The patch of target this binder has to hold is mostly polar. Acidic side chains sit among threonines, asparagines and a lysine, with only small greasy footholds offered by an alanine, a valine and a tryptophan. A binder here must answer the negative charge, satisfy the polar groups, and still find enough surface to pack against. The target is the head decoration protein of Mycolicibacterium fortuitum, and the binder is a nanobody, a single antibody domain. Every structure and every outcome described here was computed, not measured.

Target sequence: MTDISVHSSSYQVDNREWLVGTHGVDLTPGVTLDISKFTQGTHFQNGFIKSGTVLAKITASGLYGPYDDSLSNGQEVAAGLLFSFIKAVDTTGAVKTKASGALFVHGGVKESKLPANSGINANAKTDLSKIVWL

Starting nanobody: EVQLQASGGGLVQPGGSLRLSCAASGITLSNYNLSWYRQAPGKQREVVATIIDDDRSFYQDSVEGRFTISRDMAKNTVYLQMNSLKPEDTAVYFCNARSVEDPHLRYWGQGTQVTVSS

The two are predicted to dock like this:
């Protein structure tokens, strides 16, 4: 008897609890993430990069990585929040090198609802000048 | 050419207060966002306070209400008033200036040690 097991792949639900209202949601520029700059256990949840993660543009490549104040390659200046979660692993479970994402740059954000390790800090807020922090 | 000189650290009992100072030369503070960072042993450097102007300051949640960032434009100096100090505030504190016109242009000061212990 073959056991038909439903393999529950990890479900990642993008609740966007951090998003307040709909202001800015229809202008979310497309960006390409450099997945190699994201850290397993920090930025990933069930193979996804979480929405609300603070992103920064890497100057040399034009790709986007996580905001990180400690760097000097462009990642030290926050550019926006990841608008939608991004599957960062392929069907074999291997981590992708790049993925497409949308950048939230303008609107209302409830800081207390950002995901763990979003990267938000006092300096990110100064960089994200078009976001109202609620 | 740009130099940030932090001072005012020391050993203090829990509940005590310290005032850190960061004297700047080679820049005019009005063109910069000014921050205090701290780094505890084995931890990453983290921003605790940033001042954009006299009306706008941002704080890390764990220090809000206890720490106050301020600046004196005549002395070209930024301050961090630290009240109600806790053992978890023990760290090396650094000042930082980030250009308003080019946020990638940043200058770091030397650290000053703050130790909070009985």
């Amino acid at each position: 008897m073959t056991d038909i097991s439903v393999h529950s792949s990890s479900y990642q639900v993008d609740n966007r609890e951090w998003l307040v209202g709909t202001h800015g949601v229809d202008l979310t520029p497309g960006v390409t993430l450099d997945i190699s700059k994201f850290t397993q256990g920090t930025h990933f949840q069930n193979g996804f990069i979480k929405s609300g993660t603070v992103l920064a543009k890497i100057t040399a490549s034009g790709l986007y990585g996580p905001y990180d104040d400690s760097l000097s390659n462009g990642q030290e200046v926050a550019a926006g929040l990841l608008f939608s979660f991004i599957k960062a692993v392929d069907t074999t479970g291997a981590v992708k090198t790049k993925a497409s994402g949308a950048l939230f740059v303008h609107g209302g954000v409830k800081e207390s609802k950002l995901p763990a390790n979003s990267g938000i800090n006092a300096n990110a807020k100064t960089d994200l000048s078009k976001i109202v922090w609620l | 050419e740009v130099q940030l000189q932090a001072s005012g650290g020391g050993l203090v009992q829990p509940g005590g207060s310290l005032r850190l100072s960061c004297a700047a030369s080679g820049i005019t503070l009005s063109n910069y966002n000014l921050s205090w960072y701290r780094q505890a042993p084995g931890k990453q450097r983290e921003v605790v306070a940033t001042i954009i102007d006299d009306d706008r300051s941002f704080y890390q949640d764990s220090v809000e209400g206890r720490f106050t960032i301020s600046r004196d434009m005549a002395k070209n100096t930024v301050y961090l008033q630290m009240n109600s100090l806790k053992p978890e505030d023990t760290a090396v504190y650094f000042c930082n200036a980030r250009s308003v016109e080019d946020p990638h242009l940043r200058y770091w000061g030397q650290g000053t040690q703050v130790t909070v212990s009985s």

Residues are numbered sequentially along each chain, not by an antibody scheme. In the starting model, binder Arg98 in CDR3 formed salt bridges with target Asp69 and Asp127. Binder Ser35 and Thr50 hydrogen-bonded to target Asn123, and binder Phe58 packed against target Ala122, Lys125 and Thr126. Each variant below was judged against the working design, the best found up to that point, and replaced it only if it was predicted to do better.

### Variant 1: Asn33Asp with Ser35Leu

The Asn33Asp and Ser35Leu form of the binder was predicted to grip the target much less tightly than the starting design, which stayed in place. Both residues are in CDR1. Asn33 had only grazed target Thr126, while Ser35 had hydrogen-bonded to target Asn123. The model gave no reliable placement for the changed binder, so its new contacts cannot be read. Leucine cannot make the hydrogen bond that serine made, which may have contributed, but the two changes were not separated.

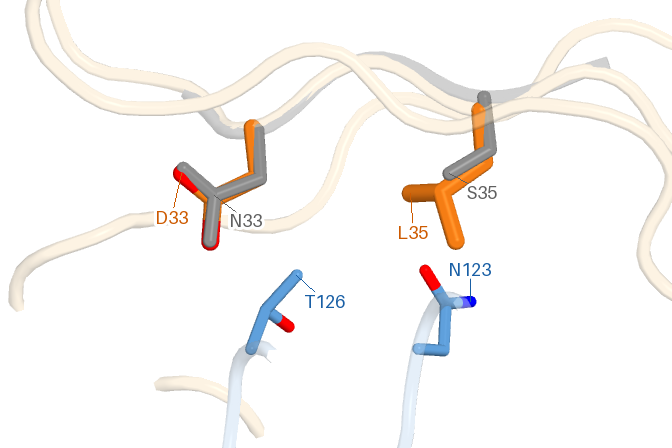
Close-up of Asn33Asp and Ser35Leu laid onto the earlier design's pose, with the old side chains gray, the new ones orange, and target residues Asn123 and Thr126 blue. Here and below, any dashes link polar atoms that lie close in one sampled model; only those that persist from model to model count as bonds in the text.

### Variant 2: Asn33Thr

The predicted effect of Asn33Thr on binding, judged against the working design, was a reduction, so asparagine stayed. This change tested CDR1 position 33 by itself. Asn33 had made only marginal contact with target Thr126, and the variant's pose was too uncertain to show what threonine did instead. The contacts do not explain the loss.

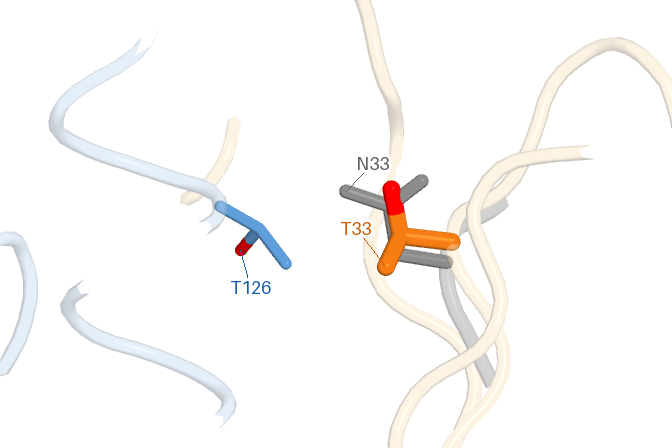
Close-up of Asn33Thr beside target residue Thr126.

### Variant 3: Thr50Asn with Arg106Tyr

The variant carrying Thr50Asn and Arg106Tyr, set against the working design, was predicted to be a far weaker binder of the target, and it was dropped. Thr50, in CDR2, had hydrogen-bonded to target Asn123. Arg106, in CDR3, had reached the backbone of target Asp69 and Leu71 and packed on target Glu76. No trustworthy pose emerged for the pair. Tyrosine lacks arginine's positive charge, a plausible handicap beside those acids, though the share owed to Thr50Asn is unknown.

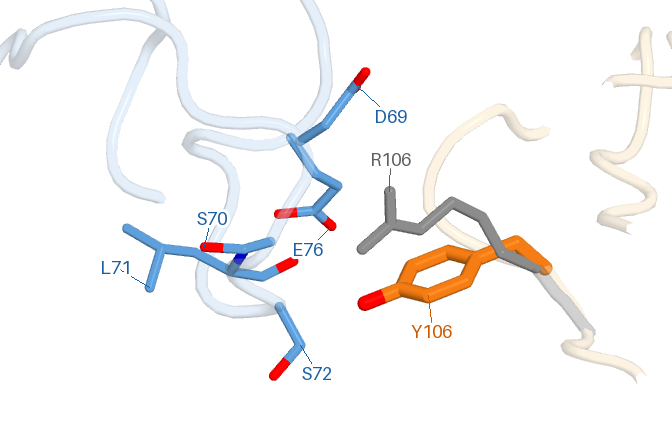
Close-up of Arg106Tyr laid onto the earlier design's pose, with target residues Asp69, Ser70, Leu71, Ser72 and Glu76.

### Variant 4: Ser35Thr with Thr50Glu

Versus the working design, Ser35Thr together with Thr50Glu was predicted to bind worse, and the starting sequence was kept once more. In that design, both original side chains had hydrogen-bonded to target Asn123. The new complex could not be placed with confidence, so the fate of those bonds is unclear. Glutamate brings both bulk and charge to a spot that had held a small neutral side chain, which may have been unwelcome. The test does not separate it from the threonine at position 35.

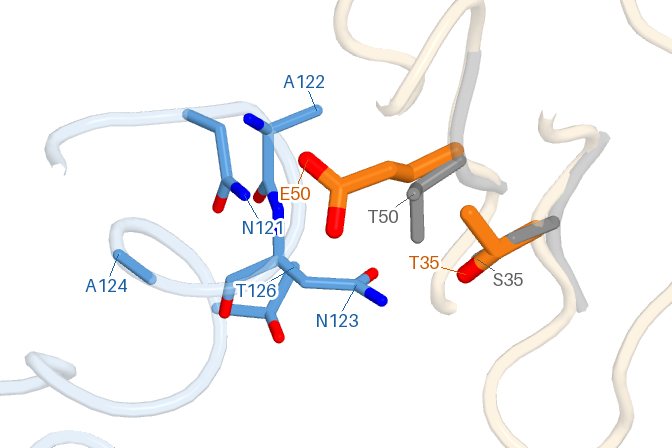
Close-up of Ser35Thr and Thr50Glu laid onto the earlier design's pose, with target residues Asn121, Ala122, Asn123, Ala124 and Thr126.

### Variant 5: Arg98Lys with Ser99Asp

With Arg98Lys and Ser99Asp made together in CDR3, predicted binding to the target went up by a large margin, and this variant became the working design. Arg98 had bridged target Asp69 and Asp127 and hydrogen-bonded to the backbone of Glu76. Lys98 kept the salt bridge with Asp127 and added hydrogen bonds to target Asn123 and Thr126. Position 99 had no steady target contact before or after.

Elsewhere, binder Ser35 and Thr50 lost their hydrogen bonds to Asn123, while Thr50 now packed on Thr126. Lysine preserves the positive charge that suits Asp127, but this test alone cannot divide the gain between the two changes.

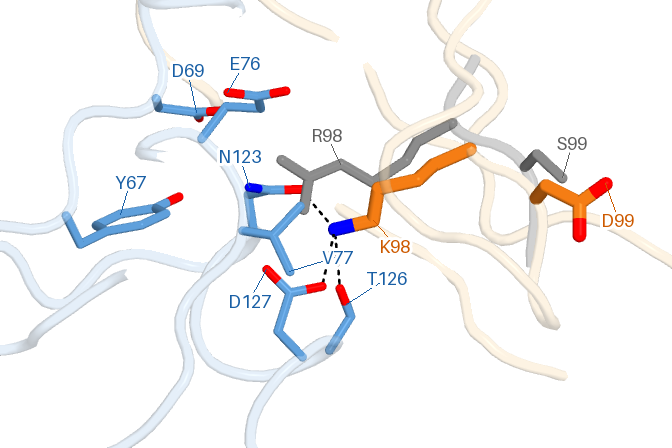
Close-up of Arg98Lys and Ser99Asp, with target residues Tyr67, Asp69, Glu76, Val77, Asn123, Thr126 and Asp127.

### Variant 6: Phe58Leu

Consider Phe58Leu, in CDR2. Relative to the working design, the binder's predicted affinity for the target was sharply lowered, and phenylalanine was retained. Phe58 had packed on target Ala122, Lys125 and Thr126; Leu58 kept the first two and lost Thr126. Binder Thr50 also lost its packing on Thr126, and binder Arg106 lost a salt bridge with target Asp69. Leucine is greasy but not aromatic, so the missing ring is a likely part of the problem.

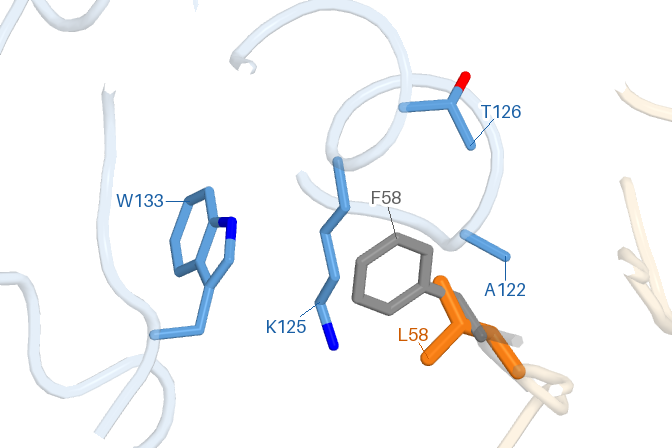
Close-up of Phe58Leu, with target residues Ala122, Lys125, Thr126 and Trp133.

### Variant 7: Ile52Val with Lys98Ser

The Ile52Val and Lys98Ser form of the binder was predicted to grip the target far less tightly, so neither change was carried forward. In CDR2, Val52 still packed on target Thr126, as Ile52 had. In CDR3, Ser98 held no steady contact, whereas Lys98 had engaged target Asn123, Thr126 and Asp127. The loss of a positive charge facing Asp127 is the likelier cause, although the changes were made together.

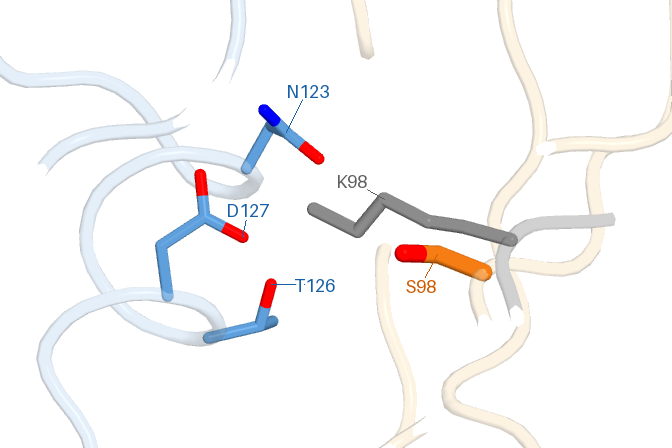
Close-up of Lys98Ser, with target residues Asn123, Thr126 and Asp127.

### Variant 8: Lys98Arg

The predicted effect of Lys98Arg on binding, judged against the working design, was a large reduction, and Lys98 stayed. This change restored the starting residue at position 98 while leaving Asp99 in place. Arg98 kept the salt bridge with target Asp127 and packed on target Asn123, but lost lysine's hydrogen bonds to Asn123 and Thr126. Binder Ser35 and Thr50 regained their hydrogen bonds to Asn123, and Arg106 regained one to the backbone of Asp69. Positive charge alone was evidently not enough, but the tally of contacts does not account for so large a drop.

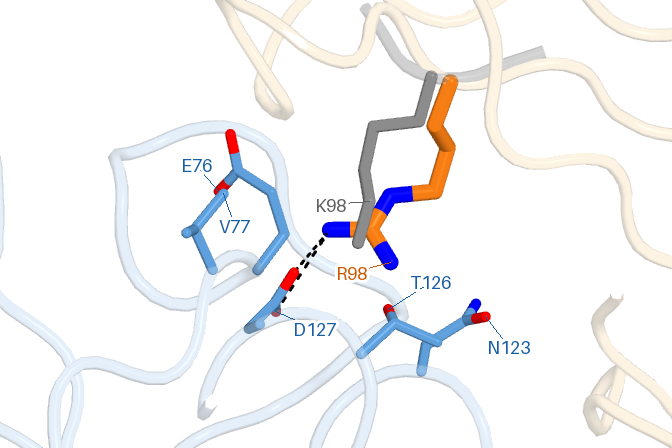
Close-up of Lys98Arg, with target residues Glu76, Val77, Asn123, Thr126 and Asp127.

### Variant 9: Arg106Thr

The Arg106Thr variant, set against the working design, was predicted to be a much weaker binder of the target, and it was set aside. Arg106, in CDR3, had formed a salt bridge with target Asp69 and packed on target Glu76. With threonine there, the modelling found no dependable pose. Threonine is short and uncharged and cannot replace that salt bridge, which probably explains at least some of the loss.

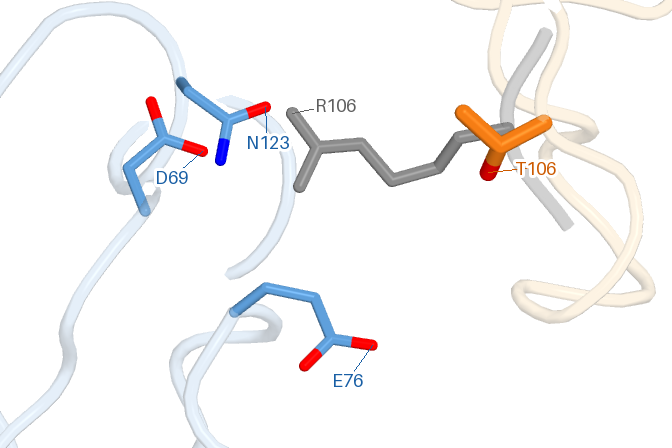
Close-up of Arg106Thr laid onto the earlier design's pose, with target residues Asp69, Glu76 and Asn123.

### Variant 10: Thr50Arg

Versus the working design, Thr50Arg was predicted to bind far worse, and threonine was kept. Thr50 had been packing on target Thr126 from CDR2. The arginine variant gave no pose firm enough to interpret. Arginine is much larger than threonine and carries a charge, so this position may simply have little tolerance for either property.

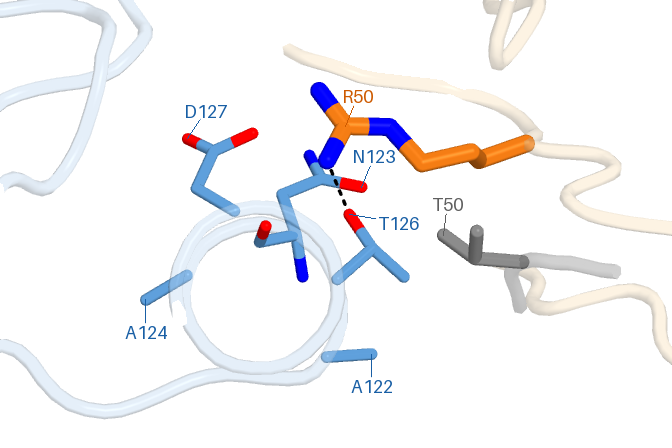
Close-up of Thr50Arg, with target residues Ala122, Asn123, Ala124, Thr126 and Asp127.

### Variant 11: Phe58His

With Phe58His in this binder, predicted binding to the target stayed about the same, and the working design kept its phenylalanine. His58 still packed on target Ala122 and Lys125 but gave up Thr126, just as Leu58 had. Losing that one contact therefore cannot explain leucine's poor result. Histidine, unlike leucine, is aromatic, which suggests that a flat ring is what matters here.

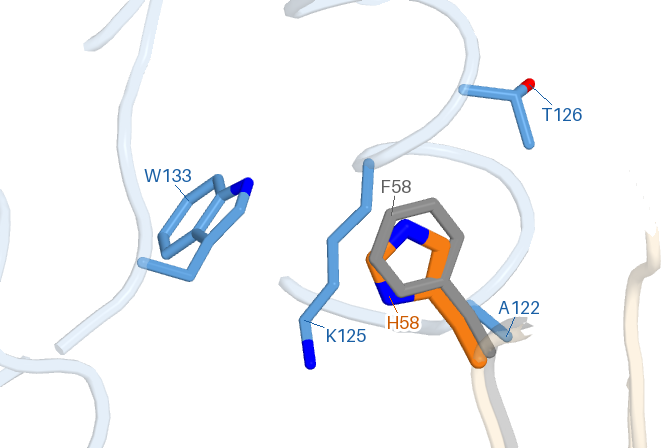
Close-up of Phe58His, with target residues Ala122, Lys125, Thr126 and Trp133.

### Variant 12: Ile52Thr

Consider Ile52Thr, in CDR2. Relative to the working design, the binder's predicted affinity for the target was raised, and the variant became the new working design. Thr52 packed on target Thr126 just as Ile52 had. Nearby, binder Thr50 gained a hydrogen bond to the backbone of target Ala122, and binder Asp61 no longer sat close to the like-charged target Glu111. A polar side chain may suit a polar neighbor such as Thr126 better than a purely greasy one.

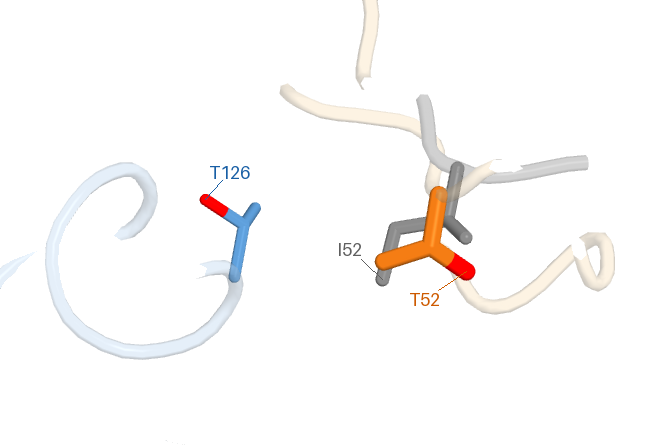
Close-up of Ile52Thr beside target residue Thr126.

### Variant 13: Lys98Arg, now with Thr52

The Lys98Arg form of the new working design was predicted to grip the target much less tightly, so lysine remained. Arg98 kept the salt bridge with target Asp127 and a hydrogen bond to target Asn123, but lost the one to Thr126. Binder Ser35 and Thr50 gained hydrogen bonds to Asn123, while Thr50 gave up its contacts with Ala122. The result matched the earlier test of this change, and again the contacts only partly explain it.

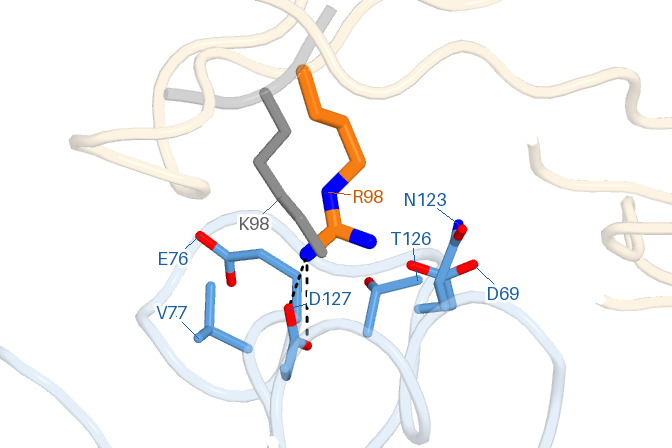
Close-up of Lys98Arg, with target residues Asp69, Glu76, Val77, Asn123, Thr126 and Asp127.

### Variant 14: His104Tyr

The predicted effect of His104Tyr on binding, judged against the working design, was neutral, and histidine was kept. His104, in CDR3, packed on target Gly74 and Val77 and hydrogen-bonded to target Glu76. Tyr104 preserved the packing and lost the hydrogen bond. Both side chains are aromatic, so the packing may matter more here than the bond to Glu76.

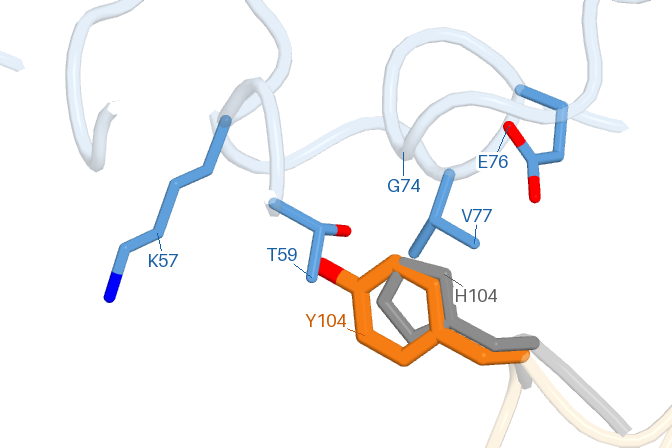
Close-up of His104Tyr, with target residues Lys57, Thr59, Gly74, Glu76 and Val77.

### Variant 15: Phe58Leu with Arg106His

The variant carrying Phe58Leu and Arg106His, set against the working design, was predicted to be a far weaker binder of the target, and it was not adopted. Phe58 now packed on target Ala122, Lys125 and Trp133, while Arg106 bridged target Asp69 and also engaged Glu76. The altered complex had no reliable pose. Phe58Leu had already been costly by itself in the earlier working design, so the added effect of histidine at 106 remains unknown.

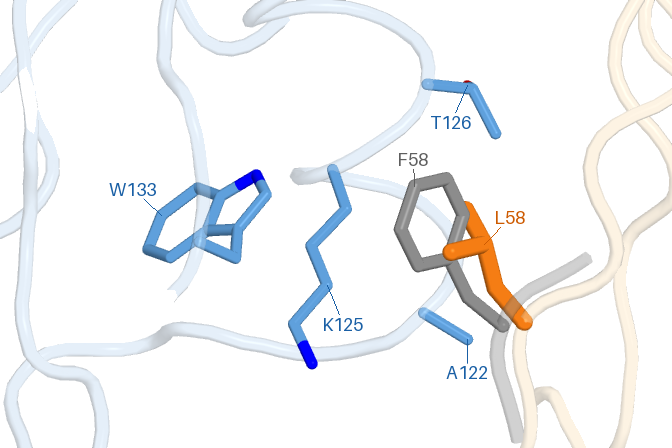
Close-up of Phe58Leu laid onto the earlier design's pose, with target residues Ala122, Lys125, Thr126 and Trp133.

### Variant 16: Thr50Asp with Phe58Asp

Versus the working design, Thr50Asp with Phe58Asp was predicted to bind far worse, and both original CDR2 residues stayed. Thr50 had contacted target Ala122 and Thr126, and Phe58 had covered Ala122, Lys125 and Trp133. No credible pose was found for the double change. Aspartate is small, charged and not aromatic, so it is a poor substitute for phenylalanine's packing, though the two losses cannot be told apart.

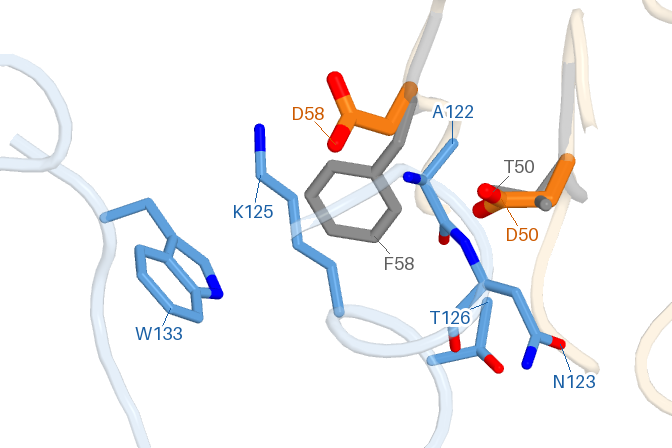
Close-up of Thr50Asp and Phe58Asp laid onto the earlier design's pose, with target residues Ala122, Asn123, Lys125, Thr126 and Trp133.

### Variant 17: Arg56Lys with Phe58Asn

With Arg56Lys and Phe58Asn made together in CDR2, predicted binding to the target went down sharply, and the working design was left unchanged. Arg56 had only brushed target Ser129, and Lys56 made no steady contact. Asn58 kept target Ala122 and Lys125 but lost Trp133. Binder Thr50 and Thr52 also lost their packing on target Thr126. Asparagine has no aromatic ring to offer, which probably hurt, although Arg56Lys was never tested alone.

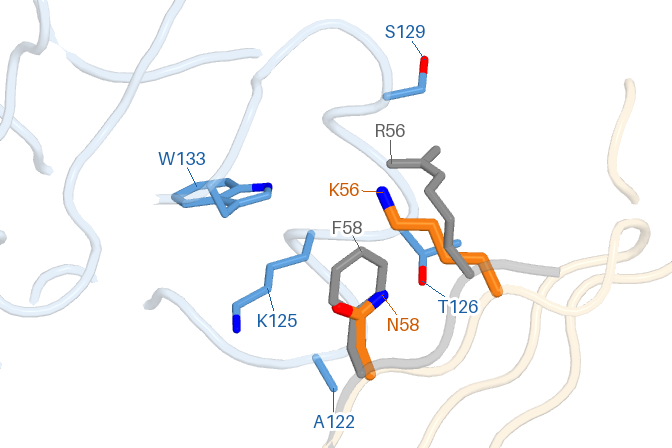
Close-up of Arg56Lys and Phe58Asn, with target residues Ala122, Lys125, Thr126, Ser129 and Trp133.

### The final design and what this site wants

The best design of the run was the starting nanobody with Ile52Thr, Arg98Lys and Ser99Asp, predicted to bind far better than the original.

Final nanobody: EVQLQASGGGLVQPGGSLRLSCAASGITLSNYNLSWYRQAPGKQREVVATITDDDRSFYQDSVEGRFTISRDMAKNTVYLQMNSLKPEDTAVYFCNAKDVEDPHLRYWGQGTQVTVSS

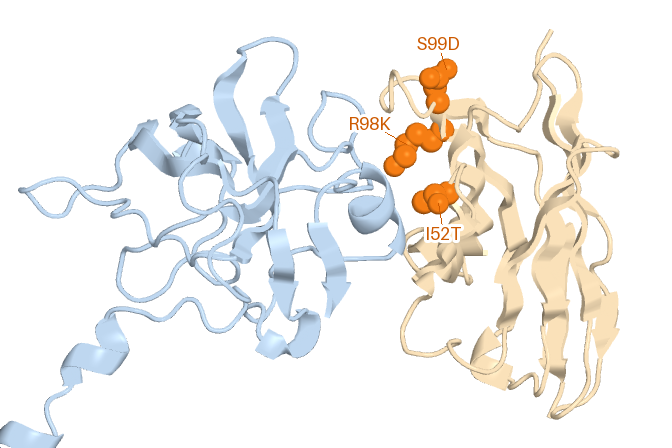
The whole final complex, with the target pale blue, the binder pale orange, and the side chains that differ from the start shown as orange spheres.

The predictions favor a binder that meets this target's acids with well-chosen positive charge. At position 98 they prefer lysine, which pairs with target Asp127 and hydrogen-bonds to Asn123 and Thr126. Arginine was much worse in both working designs that carried Asp99, and serine also fared badly, though alongside another change. Asp99 itself was never tested alone, so its contribution is open. At position 106 the predictions favor keeping arginine, which faces target Asp69 and Glu76. Threonine alone was costly there, and tyrosine and histidine failed only in company with other changes.

Position 58 calls for an aromatic side chain over target Ala122 and Lys125. Phenylalanine and histidine were predicted to be equivalent, while leucine was not; aspartate and asparagine point the same way, less cleanly. Position 104 accepted either histidine or tyrosine against target Gly74 and Val77.

Near target Thr126, small polar residues did best. Threonine improved on isoleucine at position 52, and threonine at position 50 was never bettered. Arginine there was clearly harmful alone, while asparagine, glutamate and aspartate lost only in paired changes. In CDR1, keeping Asn33 is favored over threonine, for reasons the contacts do not reveal, and Ser35 is best left alone until its changes are tested singly.